# A small helical binder against a putative ribonuclease 1

The target is putative Ribonuclease 1 from *Monocercomonoides exilis*, possibly one domain of it.

Target sequence: MFIFLLLSIVKCSEFTELMSNRQTCPKQKGSVGDYKMNVLANFWIGTACLRDKPGSGVGPVRGTNAVTIHGLWPGNNASSWPECCNNSYPFKPAEISGIADLSKNWVSTQGPDNSFYTHEWEKHGTCAMDLFHTERDYFSSVVNLNKRLNIAGIFRAAGIIAGNRTYSKNDVKTALRRGLGHDVLLECAKVNGISMLNAIYTCIDHSPSLNVQECTSDYKSRYEPKCPSSFILPAIPDSCYK

Starting binder, 75 residues: MSWWFHEFLLEPNLGKKLMSMSDEEFQALLQYLKKNPYDAEDLVEAQKFFMTEEEVSEFLKKVKEVKAKYDKKQQ

Backbone model:
């Protein structure tokens, strides 16, 4: 028997659980409201699908936004942010029941959505309770923010089409700056040797209006260097839909 | 998307983060990366930008040491 095959039996859920427990707030870091700005982190869901190849019951539904939410992250700069600001408020799935368009905007392609929401709420959302007083307020407001920014619509208006066509990073950033009023940061990943848009980071102010603002140079240095000068924006494959 | 691993790679001082893991945690990471090759490719890419050559060398040394430790436990 191959020792590597035995060692490969560790399920991805076991490692995710191990790392989530380390990230599920053994200790508070910082205080509610004690942050300077937010990052809206998005996935290009087509790439996530190709990378994760989710199984039955996991992944997007028909009509899912091409640009889905990873999270809204209170922060100060690329090296400093609060986490786990209210350990008395665990994620409760019932509190987000019935939020319109949640499943179309905030989607896991690896493991259950509720595990994903648990992490994003407990680690990040609890620190923004000065703006979003409940778990439901946090998820609802971030879904509405994603829909308002409408990055997928900005792409369509600029002729940037999901598929196999290669796009210049500079052209994509120019389209997004035109639509949002500020630069965003792009992260890319490779799938079978092909560079693809993977994530988009938008800097958001610390106000109830959640206005887009310019990212500081430290975020640019940390979040964008892995993105080459050109990439594709793959469509959601039919096999990825629930 | 591997949302939790994506956040893990954004941690400041990635090299120190990786080296501070216990052997058990590091072994679990290695098994995860073996099962999730695209996340492994992301780690390799992140190393090019966020780790020094010395830190990458130390990471590779720890890979070999932890694999040897857990190969002996499987015997």
């Amino acid at each position: 028997m191959f020792i590597f095959l035995l060692l490969s039996i560790v399920k991805c859920s076991e490692f995710t659980e191990l790392m989530s427990n380390r990230q599920t707030c053994p200790k508070q870091k910082g205080s509610v409201g004690d942050y300077k700005m937010n990052v809206l982190a998005n996935f290009w869901i087509g790439t996530a699908c190709l990378r994760d190849k989710p199984g039955s019951g996991v992944g997007p539904v028909r009509g899912t936004n091409a640009v889905t939410i990873h999270g809204l992250w209170p922060g100060n700069n690329a090296s400093s942010w609060p986490e786990c600001c209210n350990n008395s408020y665990p994620f409760k799935p019932a509190e987000i029941s019935g939020i319109a368009d949640l499943s179309k905007n905030w989607v896991s392609t690896q493991g259950p959505d509720n595990s994903f929401y648990t992490h994003e709420w407990e680690k990040h959302g609890t620190c923004a309770m000065d703006l979003f007083h409940t778990e439901r307020d946090y998820f609802s407001s971030v879904v509405n923010l994603n829909k308002r920014l409408n990055i997928a619509g900005i792409f369509r208006a600029a002729g940037i089409i999901a598929g196999n066509r290669t796009y210049s990073k500079n052209d994509v950033k120019t389209a997004l700056r035109r639509g949002l009023g500020h630069d965003v940061l792009l992260e890319c990943a490779k799938v079978n040797g092909i560079s693809m848009l993977n994530a988009i980071y938008t800097c958001i102010d610390h106000s109830p209006s959640l206005n887009v603002q310019e990212c500081t140079s430290d975020y640019k240095s940390r979040y964008e260097p892995k993105c080459p000068s050109s990439f594709i924006l793959p469509a959601i494959p039919d096999s990825c839909y629930k | 998307m591997s949302w939790w691993f994506h956040e893990f790679l954004l941690e400041p001082n990635l090299g120190k983060k990786l080296m501070s893991m216990s052997d058990e945690e590091f072994q679990a990471l290695l098994q995860y990366l073996k099962k999730n090759p695209y996340d492994a490719e992301d780690l390799v890419e992140a190393q090019k930008f966020f780790m020094t050559e010395e830190e990458v060398s130390e990471f590779l040394k720890k890979v070999k040491e932890v694999k040897a430790k857990y190969d002996k436990k499987q015997q």

Every verdict on binding below comes from a predicted score for the interface, and the structures are computed too; nothing here has been measured.

## Helices 3 and 4, and the start of helix 1

What happens if the binder takes Y32→K in helix 3, E41→L in helix 4 and Q74→T in helix 5?

The trio underperforms the starting design by a wide margin in silico, so the starting design remains the working design. There, the binder's Y32 lies against the target's C12 and F15, E41 only grazes K190, and Q74 has no lasting contact. The variant yields no dependable binding arrangement, so its new contacts can't be read. Swapping an aromatic ring for a charge beside F15 probably hurts, but three changes arrive together and none can be blamed alone.

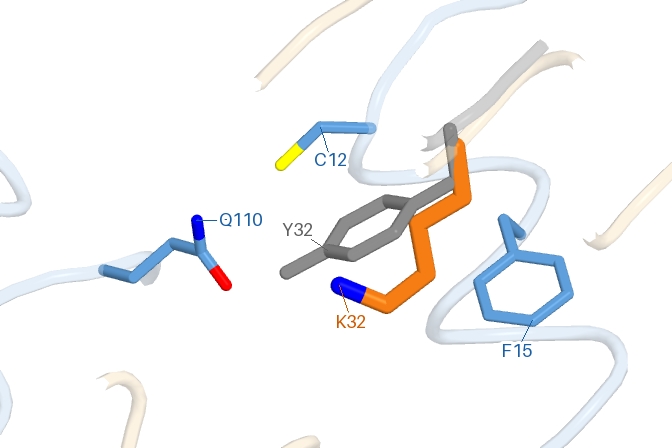
Close-up of Y32→K laid onto the earlier design's pose, with the old side chain gray, the new one orange and the target's C12, F15 and Q110 blue. The close-ups each come from a single predicted structure, whose polar contacts are dashed; a bond that most other predictions lack is treated as absent in the text.

What if H6→Q in helix 1 is combined with A46→L and F49→I, both in helix 4?

This combination outperforms in silico, and all three changes carry forward into the working design. The binder's H6 packs against the target's F43, H70 and Y201 and hydrogen-bonds to H70, E187 and Y201. Q6 gives up F43 and the bond to H70 but keeps those to E187 and Y201. L46 now packs on K226, which A46 merely brushed, while I49 holds the same P225 and K226 as F49. The likely gain is that glutamine stays polar where polar partners wait, while leucine adds surface, though the three share the credit.

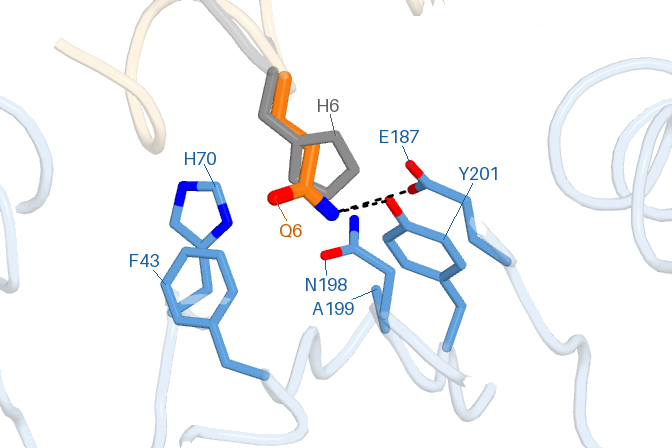
Close-up of H6→Q with the target's F43, H70, E187, N198, A199 and Y201.

How does the design respond to E11→D in the loop after helix 1, L46→A in helix 4 and Y70→F in helix 5?

It underperforms in silico, and the working design stands. D11 keeps its backbone hydrogen bond to the target's R222, swaps an uneasy closeness to the like-charged E83 for packing on W81, and so looks harmless on contacts. Residue 70 touches nothing steadily before or after. A46, however, loses the packing on K226 that L46 provided. That smaller side chain is the plainest loss, and so a plausible cause, but not an isolated one.

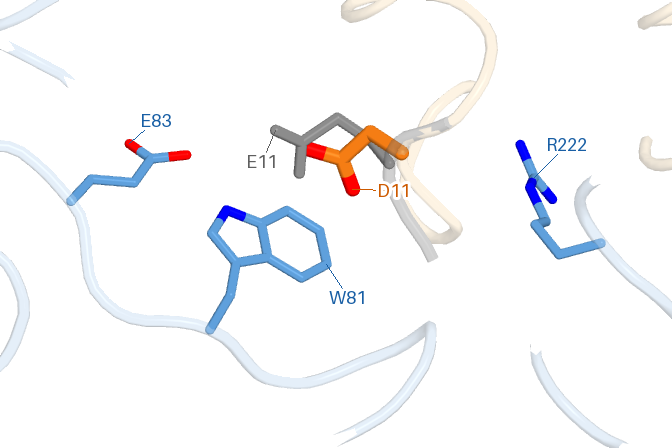
Close-up of E11→D with the target's W81, E83 and R222.

## The outward faces of helices 1 and 3

Can F8→D in helix 1 and E25→R in helix 3 put new charges to use?

Together they underperform by a wide margin in silico, and neither is kept. In the working design neither F8 nor E25 holds a steady target contact. D8 comes only marginally near the target's K123, while R25 sits close to R22, positive beside positive. The pose shifts, and the binder's E7 loses both its hydrogen bond to and its packing on H70. Repulsion between the two arginines probably contributes, although F8→D may matter as well.

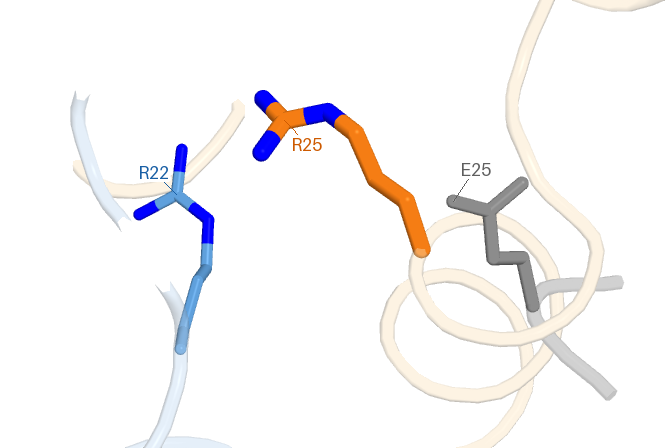
Close-up of E25→R with the target's R22.

And if F8→I in helix 1 is paired with E24→K in helix 3?

The pair underperforms in silico, leaving the working design unchanged. I8 makes no steady target contact, just like F8. K24 gains packing on the target's L18, and E45 gains some on K226, while A28 lets go of F15 as the pose shifts. On paper the exchange looks nearly even, so the contacts don't explain the result.

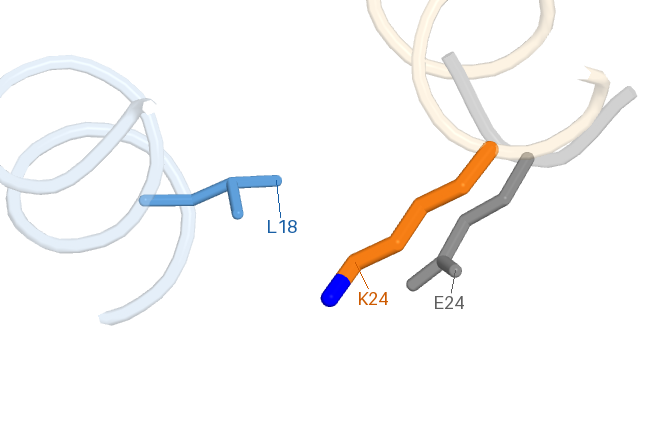
Close-up of E24→K with the target's L18.

What do Q31→Y in helix 3 and L46→K in helix 4 do together?

They underperform by a wide margin in silico, and the working design keeps Q31 and L46. Those residues pack on the target's L7 and K226 respectively. With both replaced, the model no longer settles on a trustworthy pose. A lysine at 46 would bring one positive charge towards another at K226, a likely problem, but the added tyrosine can't be cleared.

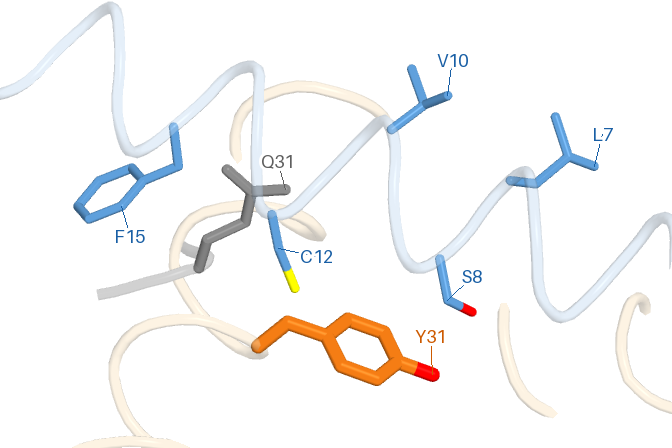
Close-up of Q31→Y with the target's L7, S8, V10, C12 and F15.

## Helix 4 near R51, and the middle of helix 1

Does Y38→K at the start of helix 4, joined by Y70→W in helix 5, change the picture?

It underperforms by a wide margin in silico, so both tyrosines stay. The binder's Y38 packs on the target's R51, V191 and N192 and hydrogen-bonds to N192. K38 still packs on R51 and V191, and its backbone bonds to R51, but N192 is lost. Meanwhile W70 finds new packing on V10 and C12. Those extra contacts don't rescue the design, perhaps because lysine lacks the aromatic ring that tyrosine lays here.

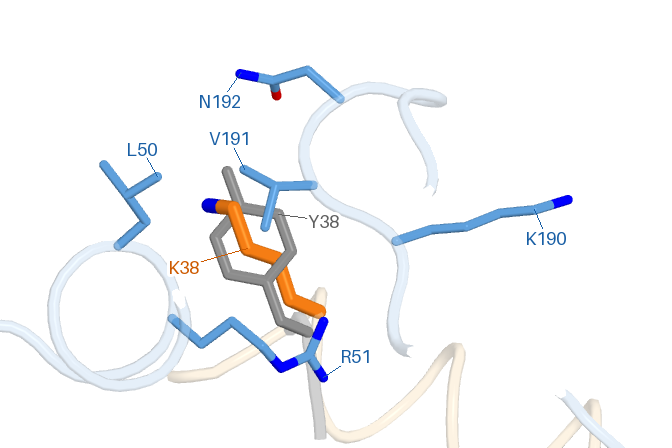
Close-up of Y38→K with the target's L50, R51, K190, V191 and N192.

What about L9→Y in helix 1 with L30→I in helix 3?

This trial underperforms by a wide margin in silico, and the working design is unaltered. Residue 9 bonds to the target's R222 through its backbone, and does so with either side chain. I30 even gains packing on the target's I9. But the pose shifts and Q6 loses its hydrogen bond to E187. Tyrosine's greater bulk may drive that shift, yet the contacts alone don't account for so large a drop.

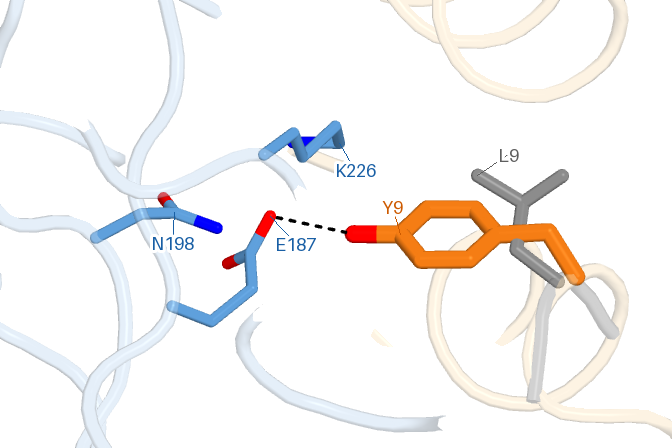
Close-up of L9→Y with the target's E187, N198 and K226.

Would L10→Y in helix 1, tested alongside Y38→K in helix 4, be accepted?

The pair underperforms by a wide margin in silico, and both original residues remain. L10 nestles against three of the target's aromatic residues, W73, Y201 and Y223, while Y38 covers R51, V191 and N192. No reliable pose emerges for the variant. Tyrosine is larger than leucine and may not fit among those rings, but Y38→K has now featured in two poor results, so the blame is shared.

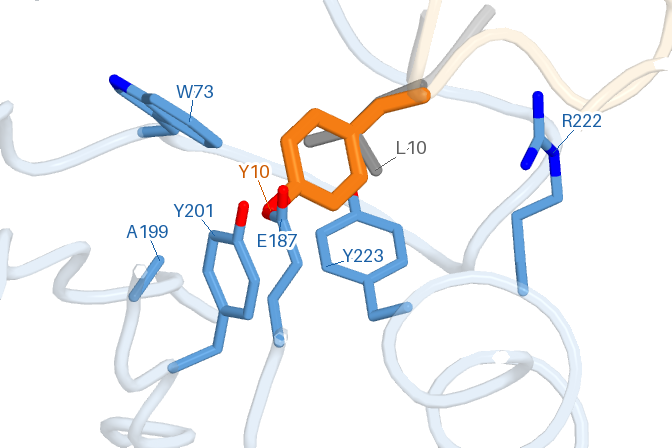
Close-up of L10→Y laid onto the earlier design's pose, with the target's W73, E187, A199, Y201, R222 and Y223.

Suppose Q6→L in helix 1 meets D42→H in helix 4. What then?

The result underperforms by a wide margin in silico, and the working design holds. Q6 hydrogen-bonds to the target's E187 and Y201. D42 forms salt bridges with R51 and K226, despite lying near the like-charged E187. The variant has no dependable pose to compare. Leucine cannot hydrogen-bond through its side chain, and histidine lacks aspartate's negative charge, so either change could plausibly cost the interface polar partners.

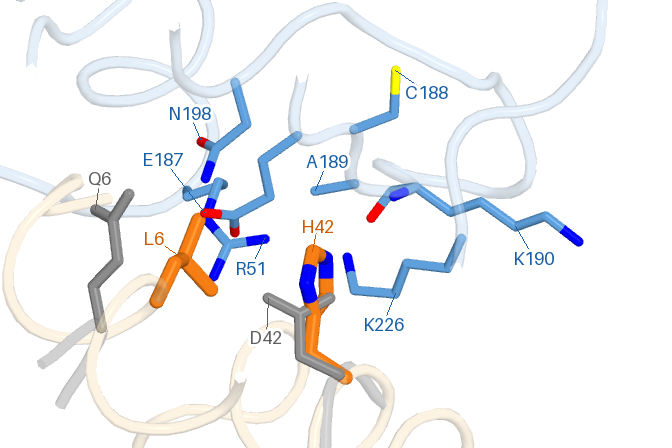
Close-up of Q6→L and D42→H laid onto the earlier design's pose, with the target's R51, E187, C188, A189, K190, N198 and K226.

## The binder's first residues and the loop after helix 1

How do S2→N in helix 1 and L29→W in helix 3 fare?

They underperform in silico, and are not carried forward. S2 hydrogen-bonds to the target's D52; N2 turns instead to Q110, bonding to it and packing on it. W29 packs properly on M19, where L29 made only light contact with F15 and M19. Against these gains, Q6 loses its hydrogen bond to E187. That lost polar contact may be part of the cost, but the contacts explain the result only partly.

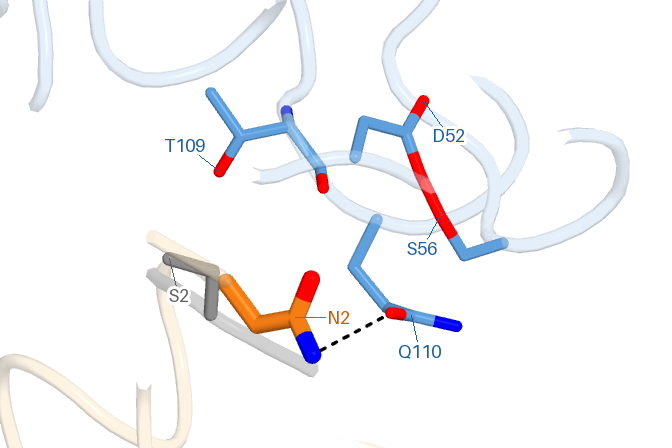
Close-up of S2→N with the target's D52, S56, T109 and Q110.

What follows from P12→I in the loop, Q27→L in helix 3 and K67→Y in helix 5?

The trio underperforms by a wide margin in silico, and the working design stays put. P12 packs on the target's S79 and W81, Q27 barely reaches L7, and K67 has no steady partner. The variant's pose can't be trusted, so nothing shows what replaces them. Since P12 is the only one of the three with firm contacts, its loss is the likeliest culprit, though unproven.

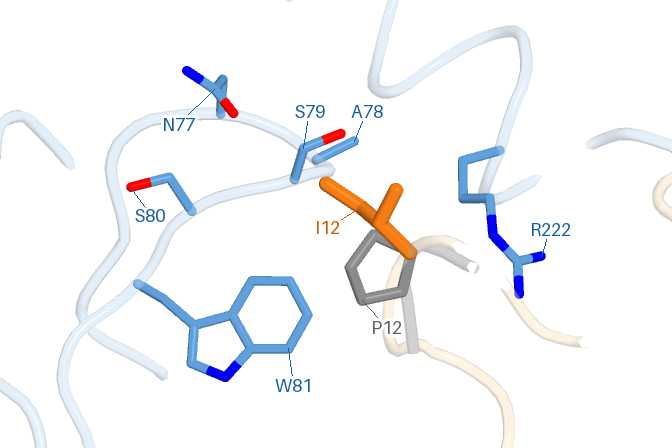
Close-up of P12→I laid onto the earlier design's pose, with the target's N77, A78, S79, S80, W81 and R222.

Is there room for L10→V in helix 1 together with D42→N in helix 4?

In silico the pair underperforms by a wide margin, so L10 and D42 remain. L10 fills the space beside the target's W73, Y201 and Y223, and D42 bridges to R51 and K226. Again no dependable pose results. Valine is smaller than leucine and asparagine carries no charge, so each change plausibly weakens its own spot; the trial can't separate them.

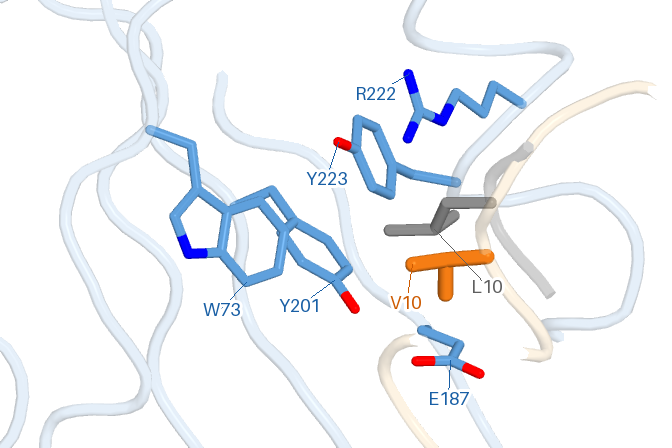
Close-up of L10→V with the target's W73, E187, Y201, R222 and Y223.

What becomes of W3→Y in helix 1 when it is made with Y38→D in helix 4?

The variant underperforms by a wide margin in silico, and both changes are dropped. W3 packs on the target's F43, H70, S115, F116 and H119, and hydrogen-bonds to S108 and the backbone of Q110. Y3 retains only the packing on H70, F116 and H119. D38 keeps R51 and bonds to the backbone of N192, but loses V191. The smaller tyrosine probably can't replace tryptophan's coverage, and a negative charge beside R51 doesn't make up the difference.

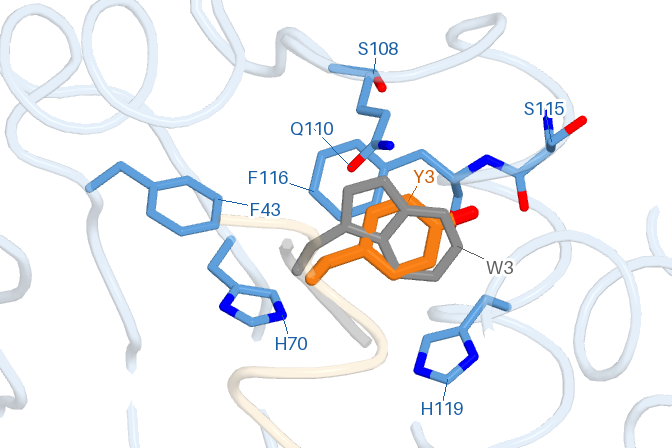
Close-up of W3→Y with the target's F43, H70, S108, Q110, S115, F116 and H119.

## Helix 3 along the target's N-terminal stretch

What do A28→E in helix 3 and D39→Y in helix 4 bring?

The two outperform in silico, and both join the working design. A28 packs on the target's F15; E28 packs on L18 and S20 instead, hydrogen-bonds to S20 and forms a salt bridge with R22. D39 gives up a salt bridge with R51, while Y39 packs on and hydrogen-bonds to D52. The pose shifts, costing W3 its contact with F43 but giving Q6 a hydrogen bond to N198. Glutamate's charge suits R22, a probable part of the gain, though Y39 may contribute too.

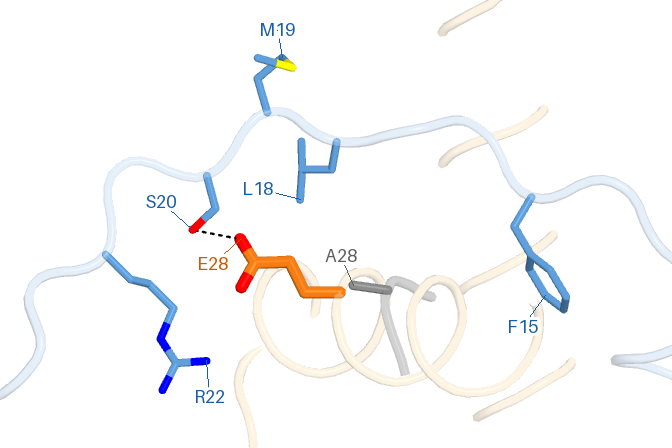
Close-up of A28→E with the target's F15, L18, M19, S20 and R22.

Can the binder do without its first methionine and a helix 3 tyrosine, through M1→Q and Y32→L?

The pair underperforms by a wide margin in silico, and the working design is kept. Residue 1 bonds to the target's Q110 through its backbone both before and after. Y32, which in the current pose packs on and hydrogen-bonds to Q110, becomes an L32 that scarcely meets it. Nearby, K35 loses its salt bridge with E17. Leucine has no polar group to offer Q110, which probably matters.

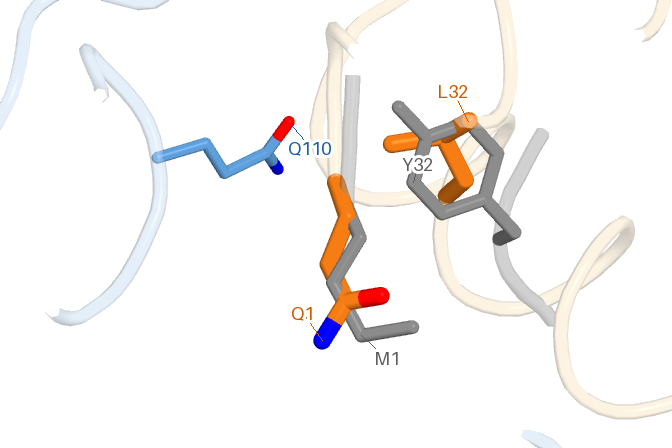
Close-up of M1→Q and Y32→L with the target's Q110.

How much depends on K34→E at the end of helix 3 and V44→M in helix 4?

In silico the variant performs on a par with the working design, which therefore stays. K34 hydrogen-bonds to the backbone of the target's S13 and packs on F15; E34 packs on L6 and L7 instead. M44 keeps I3 but loses the L6 and L7 that V44 touched. Elsewhere, Q31 gains F15 while Q27 loses its bond to the backbone of T16. The gains and losses seem roughly to cancel.

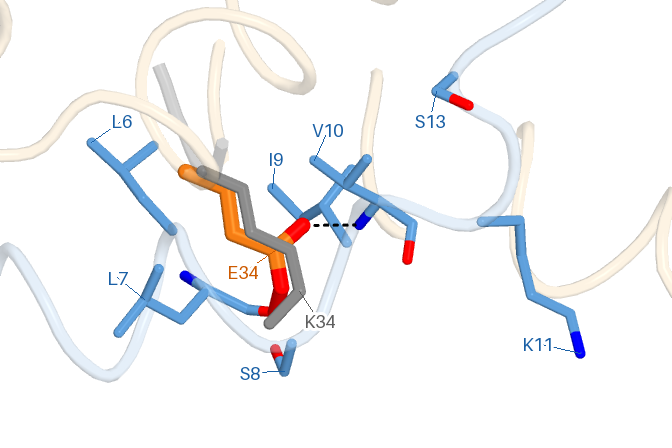
Close-up of K34→E with the target's L6, L7, S8, I9, V10, K11 and S13.

Does isoleucine serve at two greasy positions, L10→I in helix 1 and F50→I in helix 4?

The double change underperforms by a wide margin in silico, and neither is adopted. L10 packs on the target's W73, Y201 and Y223, and F50 on R222 and P225. The variant has no trustworthy pose. Isoleucine matches leucine in size but not in shape, and it lacks phenylalanine's aromatic ring, so either position could be responsible.

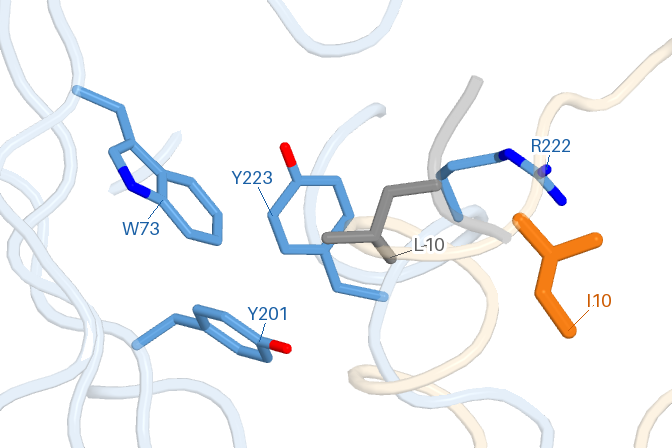
Close-up of L10→I laid onto the earlier design's pose, with the target's W73, Y201, R222 and Y223.

## What this target wants from a binder

The best design combines H6→Q, A46→L, F49→I, A28→E and D39→Y, and it outperforms the starting design by a wide margin in silico.

Final binder: MSWWFQEFLLEPNLGKKLMSMSDEEFQELLQYLKKNPYYAEDLVELQKIFMTEEEVSEFLKKVKEVKAKYDKKQQ

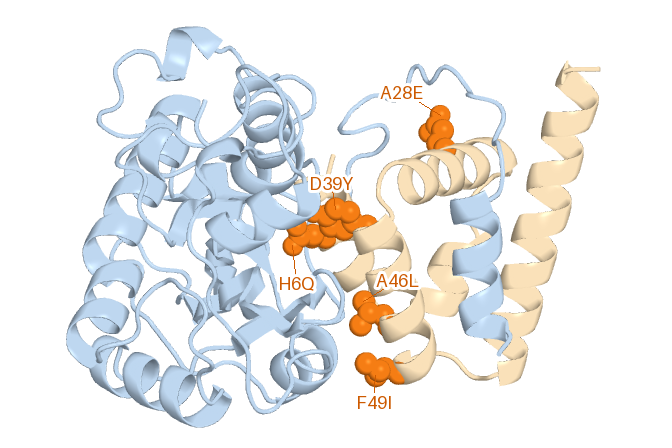
The whole final complex, target pale blue and binder pale orange, with the side chains that differ from the start as orange spheres.

The predictions favor a helix 1 that presents a large aromatic at 3, against the target's H70, F116 and H119, and leucine at 10, among W73, Y201 and Y223. Tyrosine, valine and isoleucine at 10 all fare badly, though always with a second change alongside. Position 6 favors a polar side chain that can hydrogen-bond. E7, never varied, bonds to H70, H119 and H124 and pairs with K123, so it seems worth keeping. P12, against W81, looks similarly worth preserving.

On helix 4, tyrosine at 38 is favored beside R51 and V191: neither lysine nor aspartate replaces it. Aspartate at 42 suits R51 and K226, and nonpolar side chains at 46, 49 and 50 suit the stretch from R222 to K226. On helix 3, the predictions favor tyrosine at 32 and glutamate at 28, where it meets R22.

What to avoid is mostly added positive charge near R22 and K226, and trimming or reshaping the side chains that fill the aromatic pocket. Position 34 or 44 may be more forgiving. New contacts alone are a poor guide, since several variants gain packing and still underperform. Because every trial joins two or three changes, these remain leanings, best checked one change at a time.